# Mutating a minibinder against the ribonuclease P protein

The target is the protein component of ribonuclease P from Rickettsiales: MKILSLKNQKQFDFVNKSGAKKHSTRFIVIYTAKIPDFFLDNISFLAFGMKVSRRYSKKAVIRNKVKRRIRHVMSLLSNDDTVNILNKSIIVIPKNGFDKANFAELYNDFKRVFSFGTVPAPESLKSYY

The starting design is a 70-residue minibinder: DNKLLTEEEKQDILELYQEMRELNKASGRKIKSYDEFRDEVRSKNLTDKEKDKLEMENAEKIVKIMKEQQ

The predicted pose of the binder on its target:
Amino acid sequence: MKILSLKNQKQFDFVNKSGAKKHSTRFIVIYTAKIPDFFLDNISFLAFGMKVSRRYSKKAVIRNKVKRRIRHVMSLLSNDDTVNILNKSIIVIPKNGFDKANFAELYNDFKRVFSFGTVPAPESLKSYY
Amino acid sequence: DNKLLTEEEKQDILELYQEMRELNKASGRKIKSYDEFRDEVRSKNLTDKEKDKLEMENAEKIVKIMKEQQ
């Protein structure tokens, strides 16, 4: 699956207007299965953008950490057969506390939003480290 | 080159260390000390790209373990 970025305001606006919102404890996802004209030449893709603004945190180190975590989750989900993100256009918006969650918790939260079921994080991967 | 770390930088390094320690413990690998890890991060002048690479490698291992345990 090829991972594409939302690159401009028109692409973000398309997803905002045509997408369904789903809330999780730590984030909001806006997603659509509509294929906008700017992606028509692509097959088997995931397009995503993120909104990690100064309203989320004034500290760039925290915003950059959150952006890295979102990218890692989406990249790994693109290879996960239990989720339905093929040919979706997606916006991810972190909520307060996103930066405090460990990776396993985040991964399972995102799987819940995009899948047919959820799997609890294994206790051996509950990293408070 | 011993630049003072901000509190956010200290927290970022600590979280990365804790994640790597847990993964090394789960795989039976030797666990380096926090001081040793912190000094490696500082001496290598890790950029956001280098942190991204290490974090992605850890994330891949976490997902692999999760899938194995189901």

The site is mostly helical, with a basic stretch (target K65, R68, R69 and R71) beside a more hydrophobic patch (target L76, F103, A104 and Y107). Acidic residues on binder helices 1 and 3 pair with the positive charges, while helix 3 lays nonpolar side chains across the patch.

All structures and changes in binding here are predictions, not measurements. Each design is made from, and compared with, the best so far, called the parent sequence.

## The salt bridges and the hydrophobic patch

How does the design with E15→D and D52→W stack up against the parent sequence? Predicted binding is roughly level, so neither mutation is kept. Tryptophan rests against target R68 but gives up the aspartate's salt bridge to R71 and hydrogen bonds to H72. The pose shifts, and binder D15 pairs with target R68 as well as K65, so gains may offset losses.

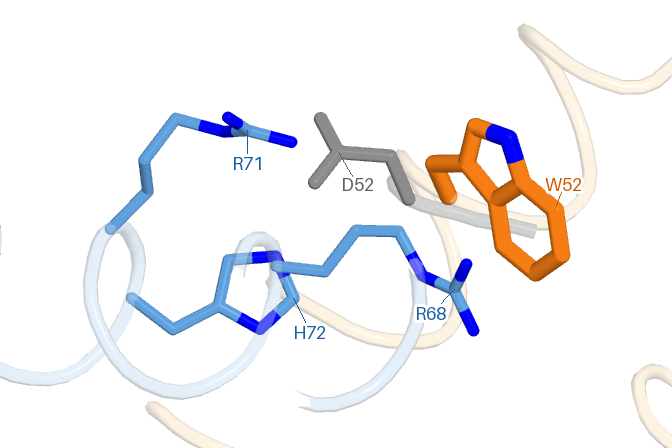
D52→W beside target R68, R71 and H72, with the old side chain gray, the new one orange and target residues blue. Here and below, any dashes link polar atoms that lie close in one sampled model; the discussion ignores those that don't recur across predictions.

True or false: with A59→W and K67→N, the binder holds the target less well. True, and the predicted drop is large. In the parent sequence, A59 sits against target F103, while binder K67 only grazes target N79 and D80. The mutant cannot be placed reliably, perhaps because tryptophan is too bulky for a spot that suits alanine.

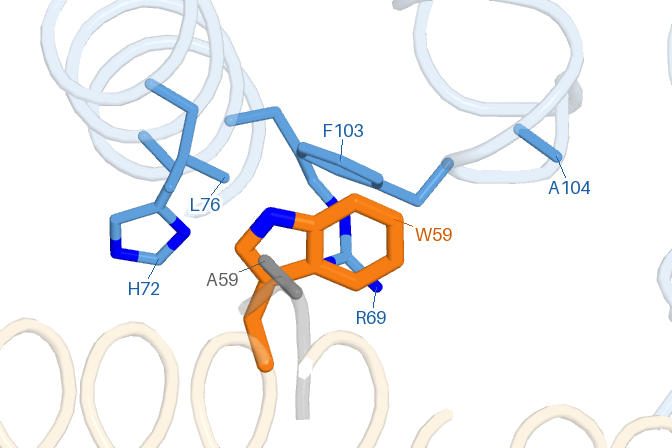
A59→W overlaid on the parent pose, with target R69, H72, L76, F103 and A104.

Would M56→R with A59→G compromise the binder's hold? Yes, it is expected to weaken severely, and no trustworthy pose emerges. Binder M56 normally lies against target H72 and L76. Arginine brings charge to that largely nonpolar contact, while glycine removes the methyl group facing target F103 and tends to loosen helices. Either could be responsible.

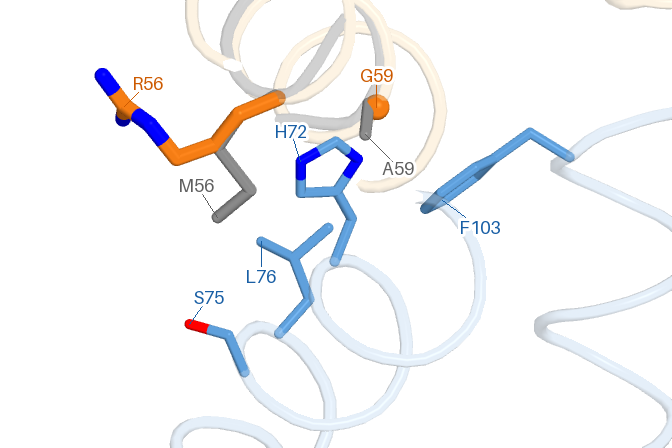
M56→R and A59→G with target H72, S75, L76 and F103.

Where do E15→Y and E55→L leave predicted binding? Far behind the parent sequence, with no dependable pose. The original glutamates form salt bridges with target K65 and R68, respectively. Neither replacement is charged, so the binder probably loses part of its match to the basic stretch.

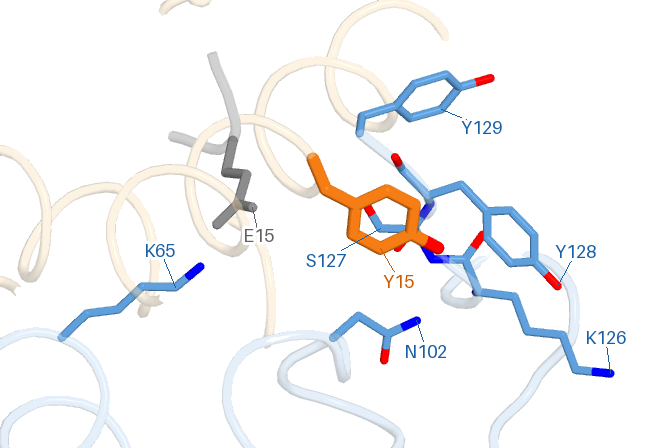
E15→Y overlaid on the parent pose, with target K65, N102, K126, S127, Y128 and Y129.

Is it true that A59→I with V63→I weakens binding? Yes, greatly, according to the prediction, which leaves the binder's placement uncertain. The original residues meet target F103 and Y107, respectively. Both mutations stay hydrophobic but add volume, suggesting that this face has little room to spare.

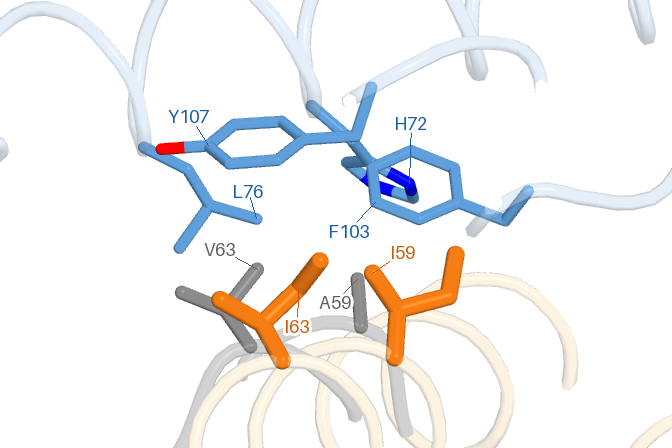
A59→I and V63→I with target H72, L76, F103 and Y107.

Are Q18→E and A59→T likely to loosen the grip? Yes, modelled binding falls sharply, with no convincing pose. Binder Q18 has no regular partner on the target, whereas threonine puts a branched, polar side chain where alanine meets target F103.

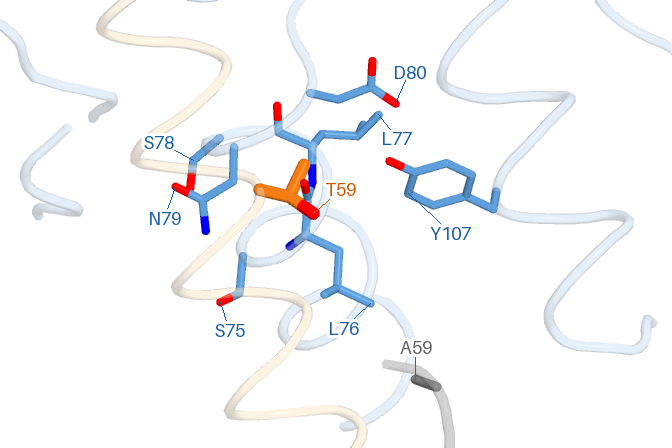
A59→T overlaid on the parent pose, with target S75, L76, L77, S78, N79, D80 and Y107.

How does Q18→E alone compare with the parent sequence? It is predicted to bind about equally and is not kept. The position goes from no lasting contact to brushing target Y128. This points to A59→T as the likely cause of the previous loss.

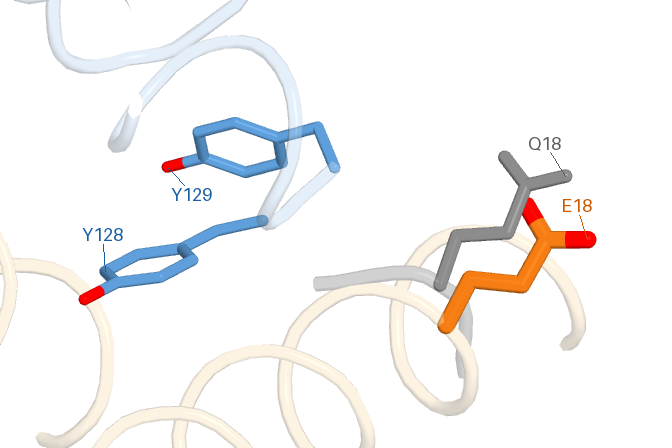
Q18→E with target Y128 and Y129.

## The rim and the basic stretch

True or false: Q69→G costs the binder some of its hold. False; computed binding is about the same, and the parent sequence stays. Glycine gives up the glutamine's contact with target P122 and its hydrogen bond to S124, so these interactions with the target's tail appear dispensable.

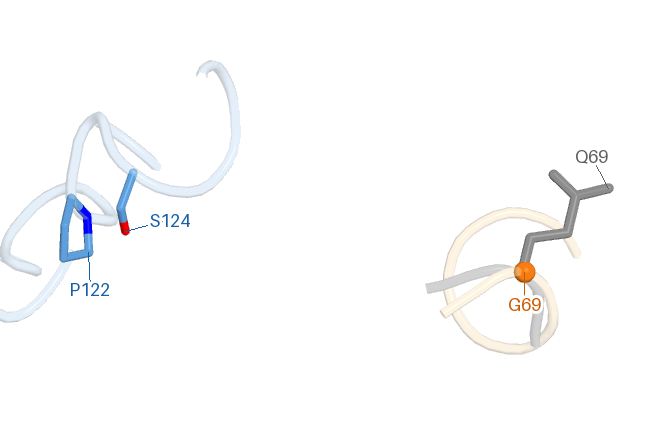
Q69→G with target P122 and S124.

Would E15→N with E55→D undermine binding? Yes, it is predicted to weaken, and the pose becomes uncertain. Asparagine removes the charge that pairs with target K65, while aspartate keeps the charge facing target R68 but shortens its reach. Charge, length or both may matter.

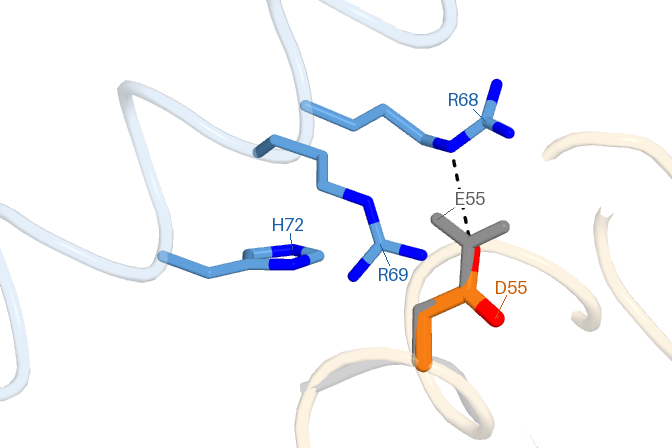
E55→D with target R68, R69 and H72.

How do R21→F and E60→Q measure up? They come out ahead in predicted binding, and this design becomes the parent sequence. Binder position 21 has no lasting target contact before or after, and position 60 only skims target L76 in both. The contacts do not explain the gain.

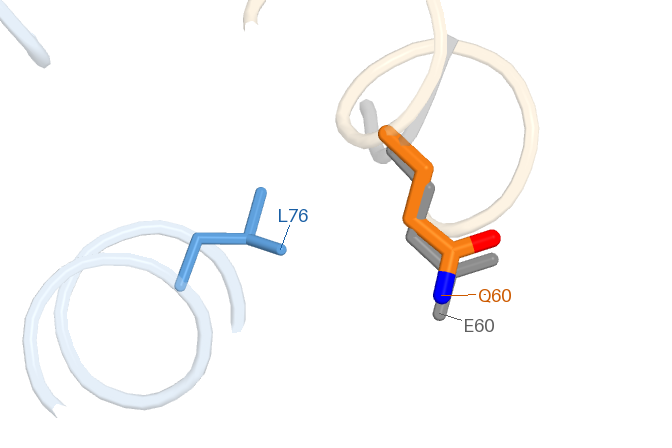
E60→Q with target L76.

True or false: with Q18→I and Q69→L, binding falls below that of the new parent sequence. True, by a wide predicted margin, with no reliable pose. In the parent sequence, Q18 brushes target Y128 and Q69 leans on target P122. Both positions tolerate earlier substitutions, so these modest contacts hardly account for the loss.

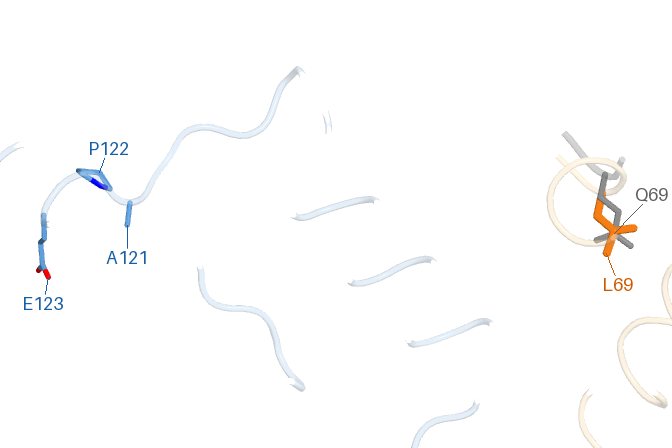
Q69→L with target A121, P122 and E123.

## Positions set back from the contact surface

Would L23→A weaken the hold? Yes, the expected loss is large. Binder L23 only grazes target L125, and alanine makes no lasting contact. That seems too little to explain the result, so leucine may instead support the binder's own fold.

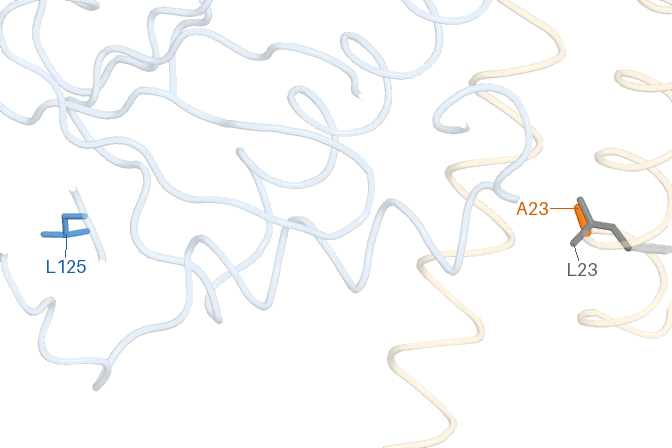
L23→A with target L125.

Where does the design with F21→R and N58→L stand? Far ahead in predicted binding, and it becomes the parent sequence, with the original R21 restored. Neither position steadily touches the target before or after, but the pose shifts. Binder L16 settles against target R69 and F103, and binder D12 against target K65, while binder E8 loses contacts with target K59 and V61. Leucine may alter how the binder's helices fit together, though neither mutation is tested alone.

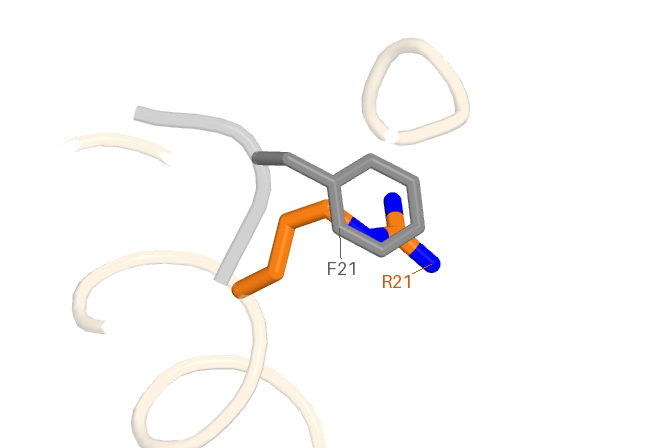
F21→R with the old binder overlaid on the new pose, and no target residue near enough to draw.

Is it true that A26→G makes for weaker binding? Yes, much weaker in the prediction, with no credible pose. Binder A26 has no regular target contact to lose, so a plausible explanation is that flexible glycine destabilizes helix 1.

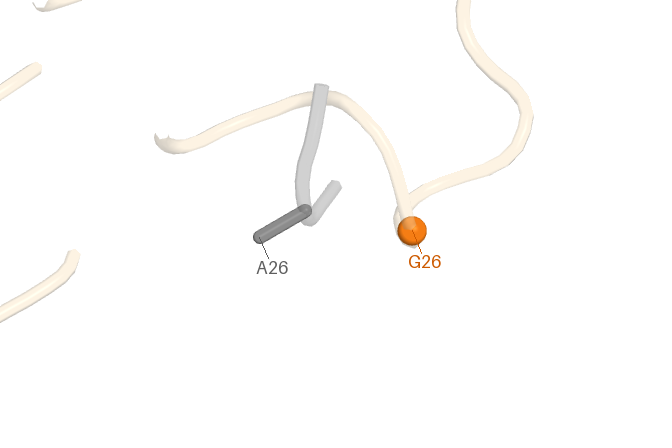
A26→G overlaid on the parent pose, with no target residue near enough to draw.

## Around target R68, R69 and F103

Is K51→D likely to compromise the hold? Yes, predicted binding is far worse. Binder K51 lies against target R68, positive beside positive, so an acid looks like a natural fit. Yet the aspartate pairs with target K67 in a different pose, suggesting that the reversed charge favors a poorer arrangement overall.

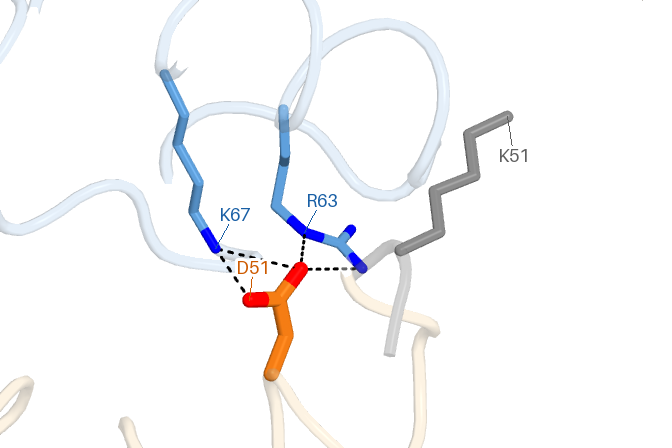
K51→D with target R63 and K67, and the old binder overlaid on the new pose.

How does K51→Q stack up against the parent sequence? It is ahead in modelled binding and is carried forward. Glutamine still rests on target R68, probably easing the repulsion without inviting a new salt bridge as aspartate does. Binder E55 also gains packing against target R68, and binder E9 against target V61.

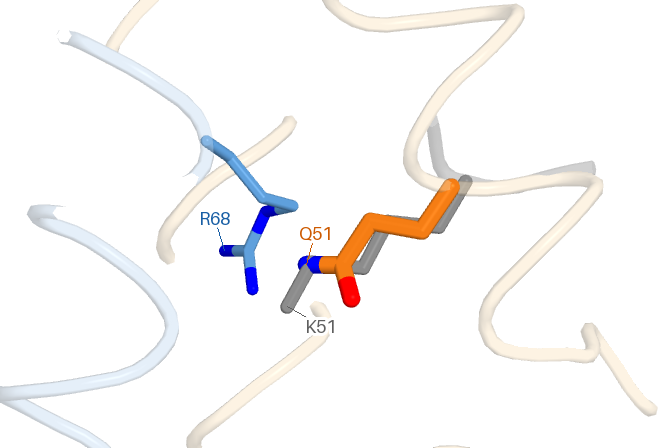
K51→Q with target R68.

True or false: with L16→F and M66→F, the binder no longer binds as well. True, it is predicted to bind less well. Binder F16 keeps the leucine's partners, target R69 and F103, while binder F66 keeps target A104 and adds N108. Binder D12 and D52 lose hydrogen bonds to target R69 and H72, respectively, though other contacts form. The rigid rings may disturb the surrounding fit.

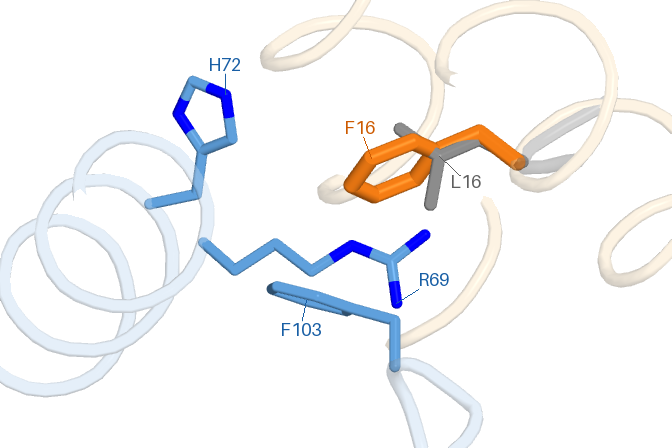
L16→F with target R69, H72 and F103.

Would D12→G with E19→L loosen the grip? Yes, it is expected to loosen. Glycine loses the aspartate's packing against target K65, salt bridge to R68 and backbone hydrogen bond with R69. Leucine touches target R69 and F103 but cannot replace the glutamate's hydrogen bonds to the backbone of F103 and A104. Either loss could explain the drop.

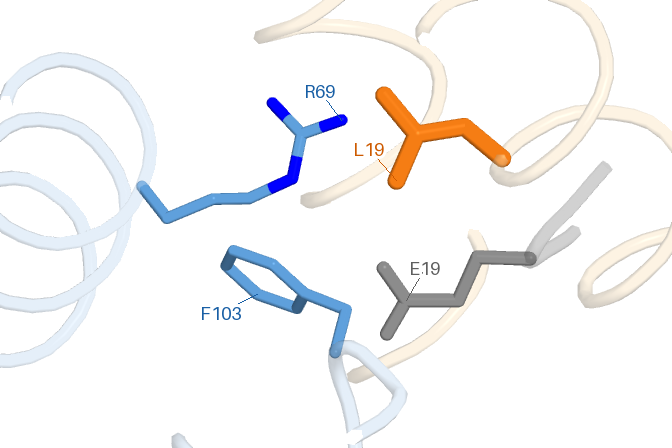
E19→L with target R69 and F103, and the old binder overlaid on the new pose.

## The whole interface

The best design carries K51→Q, N58→L and E60→Q, and is predicted to bind far better than the starting design, with a confidently modelled interface: DNKLLTEEEKQDILELYQEMRELNKASGRKIKSYDEFRDEVRSKNLTDKEQDKLEMELAQKIVKIMKEQQ

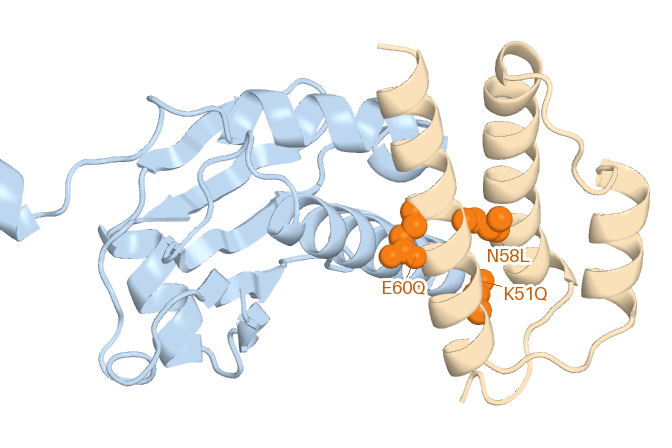
The final complex, with the target pale blue, the binder pale orange and side chains that differ from the start as orange spheres.

The predictions favor acidic side chains along the target's basic stretch. Binder D12 pairs with target R68, E15 with target K65, D52 with target R71, and E55 with target R68 and R69, while binder E19 hydrogen bonds to the target backbone at F103 and A104. Binder position 51 is the exception, where neutral glutamine does better than lysine or aspartate.

On the hydrophobic patch, they favor closely fitting nonpolar residues: binder L16, A59, I62 and V63 around target F103, M56 on target L76, and M66 on target A104. Binder L58 and Q60 are worth keeping together, though their separate contributions are unresolved.

They argue against replacing binder A59, since every design that does so fares far worse, albeit always with a second mutation. They also disfavor adding bulk to the nonpolar face, stripping acids from the charged one, and trimming helix 1 residues such as L23 and A26, even though these scarcely meet the target.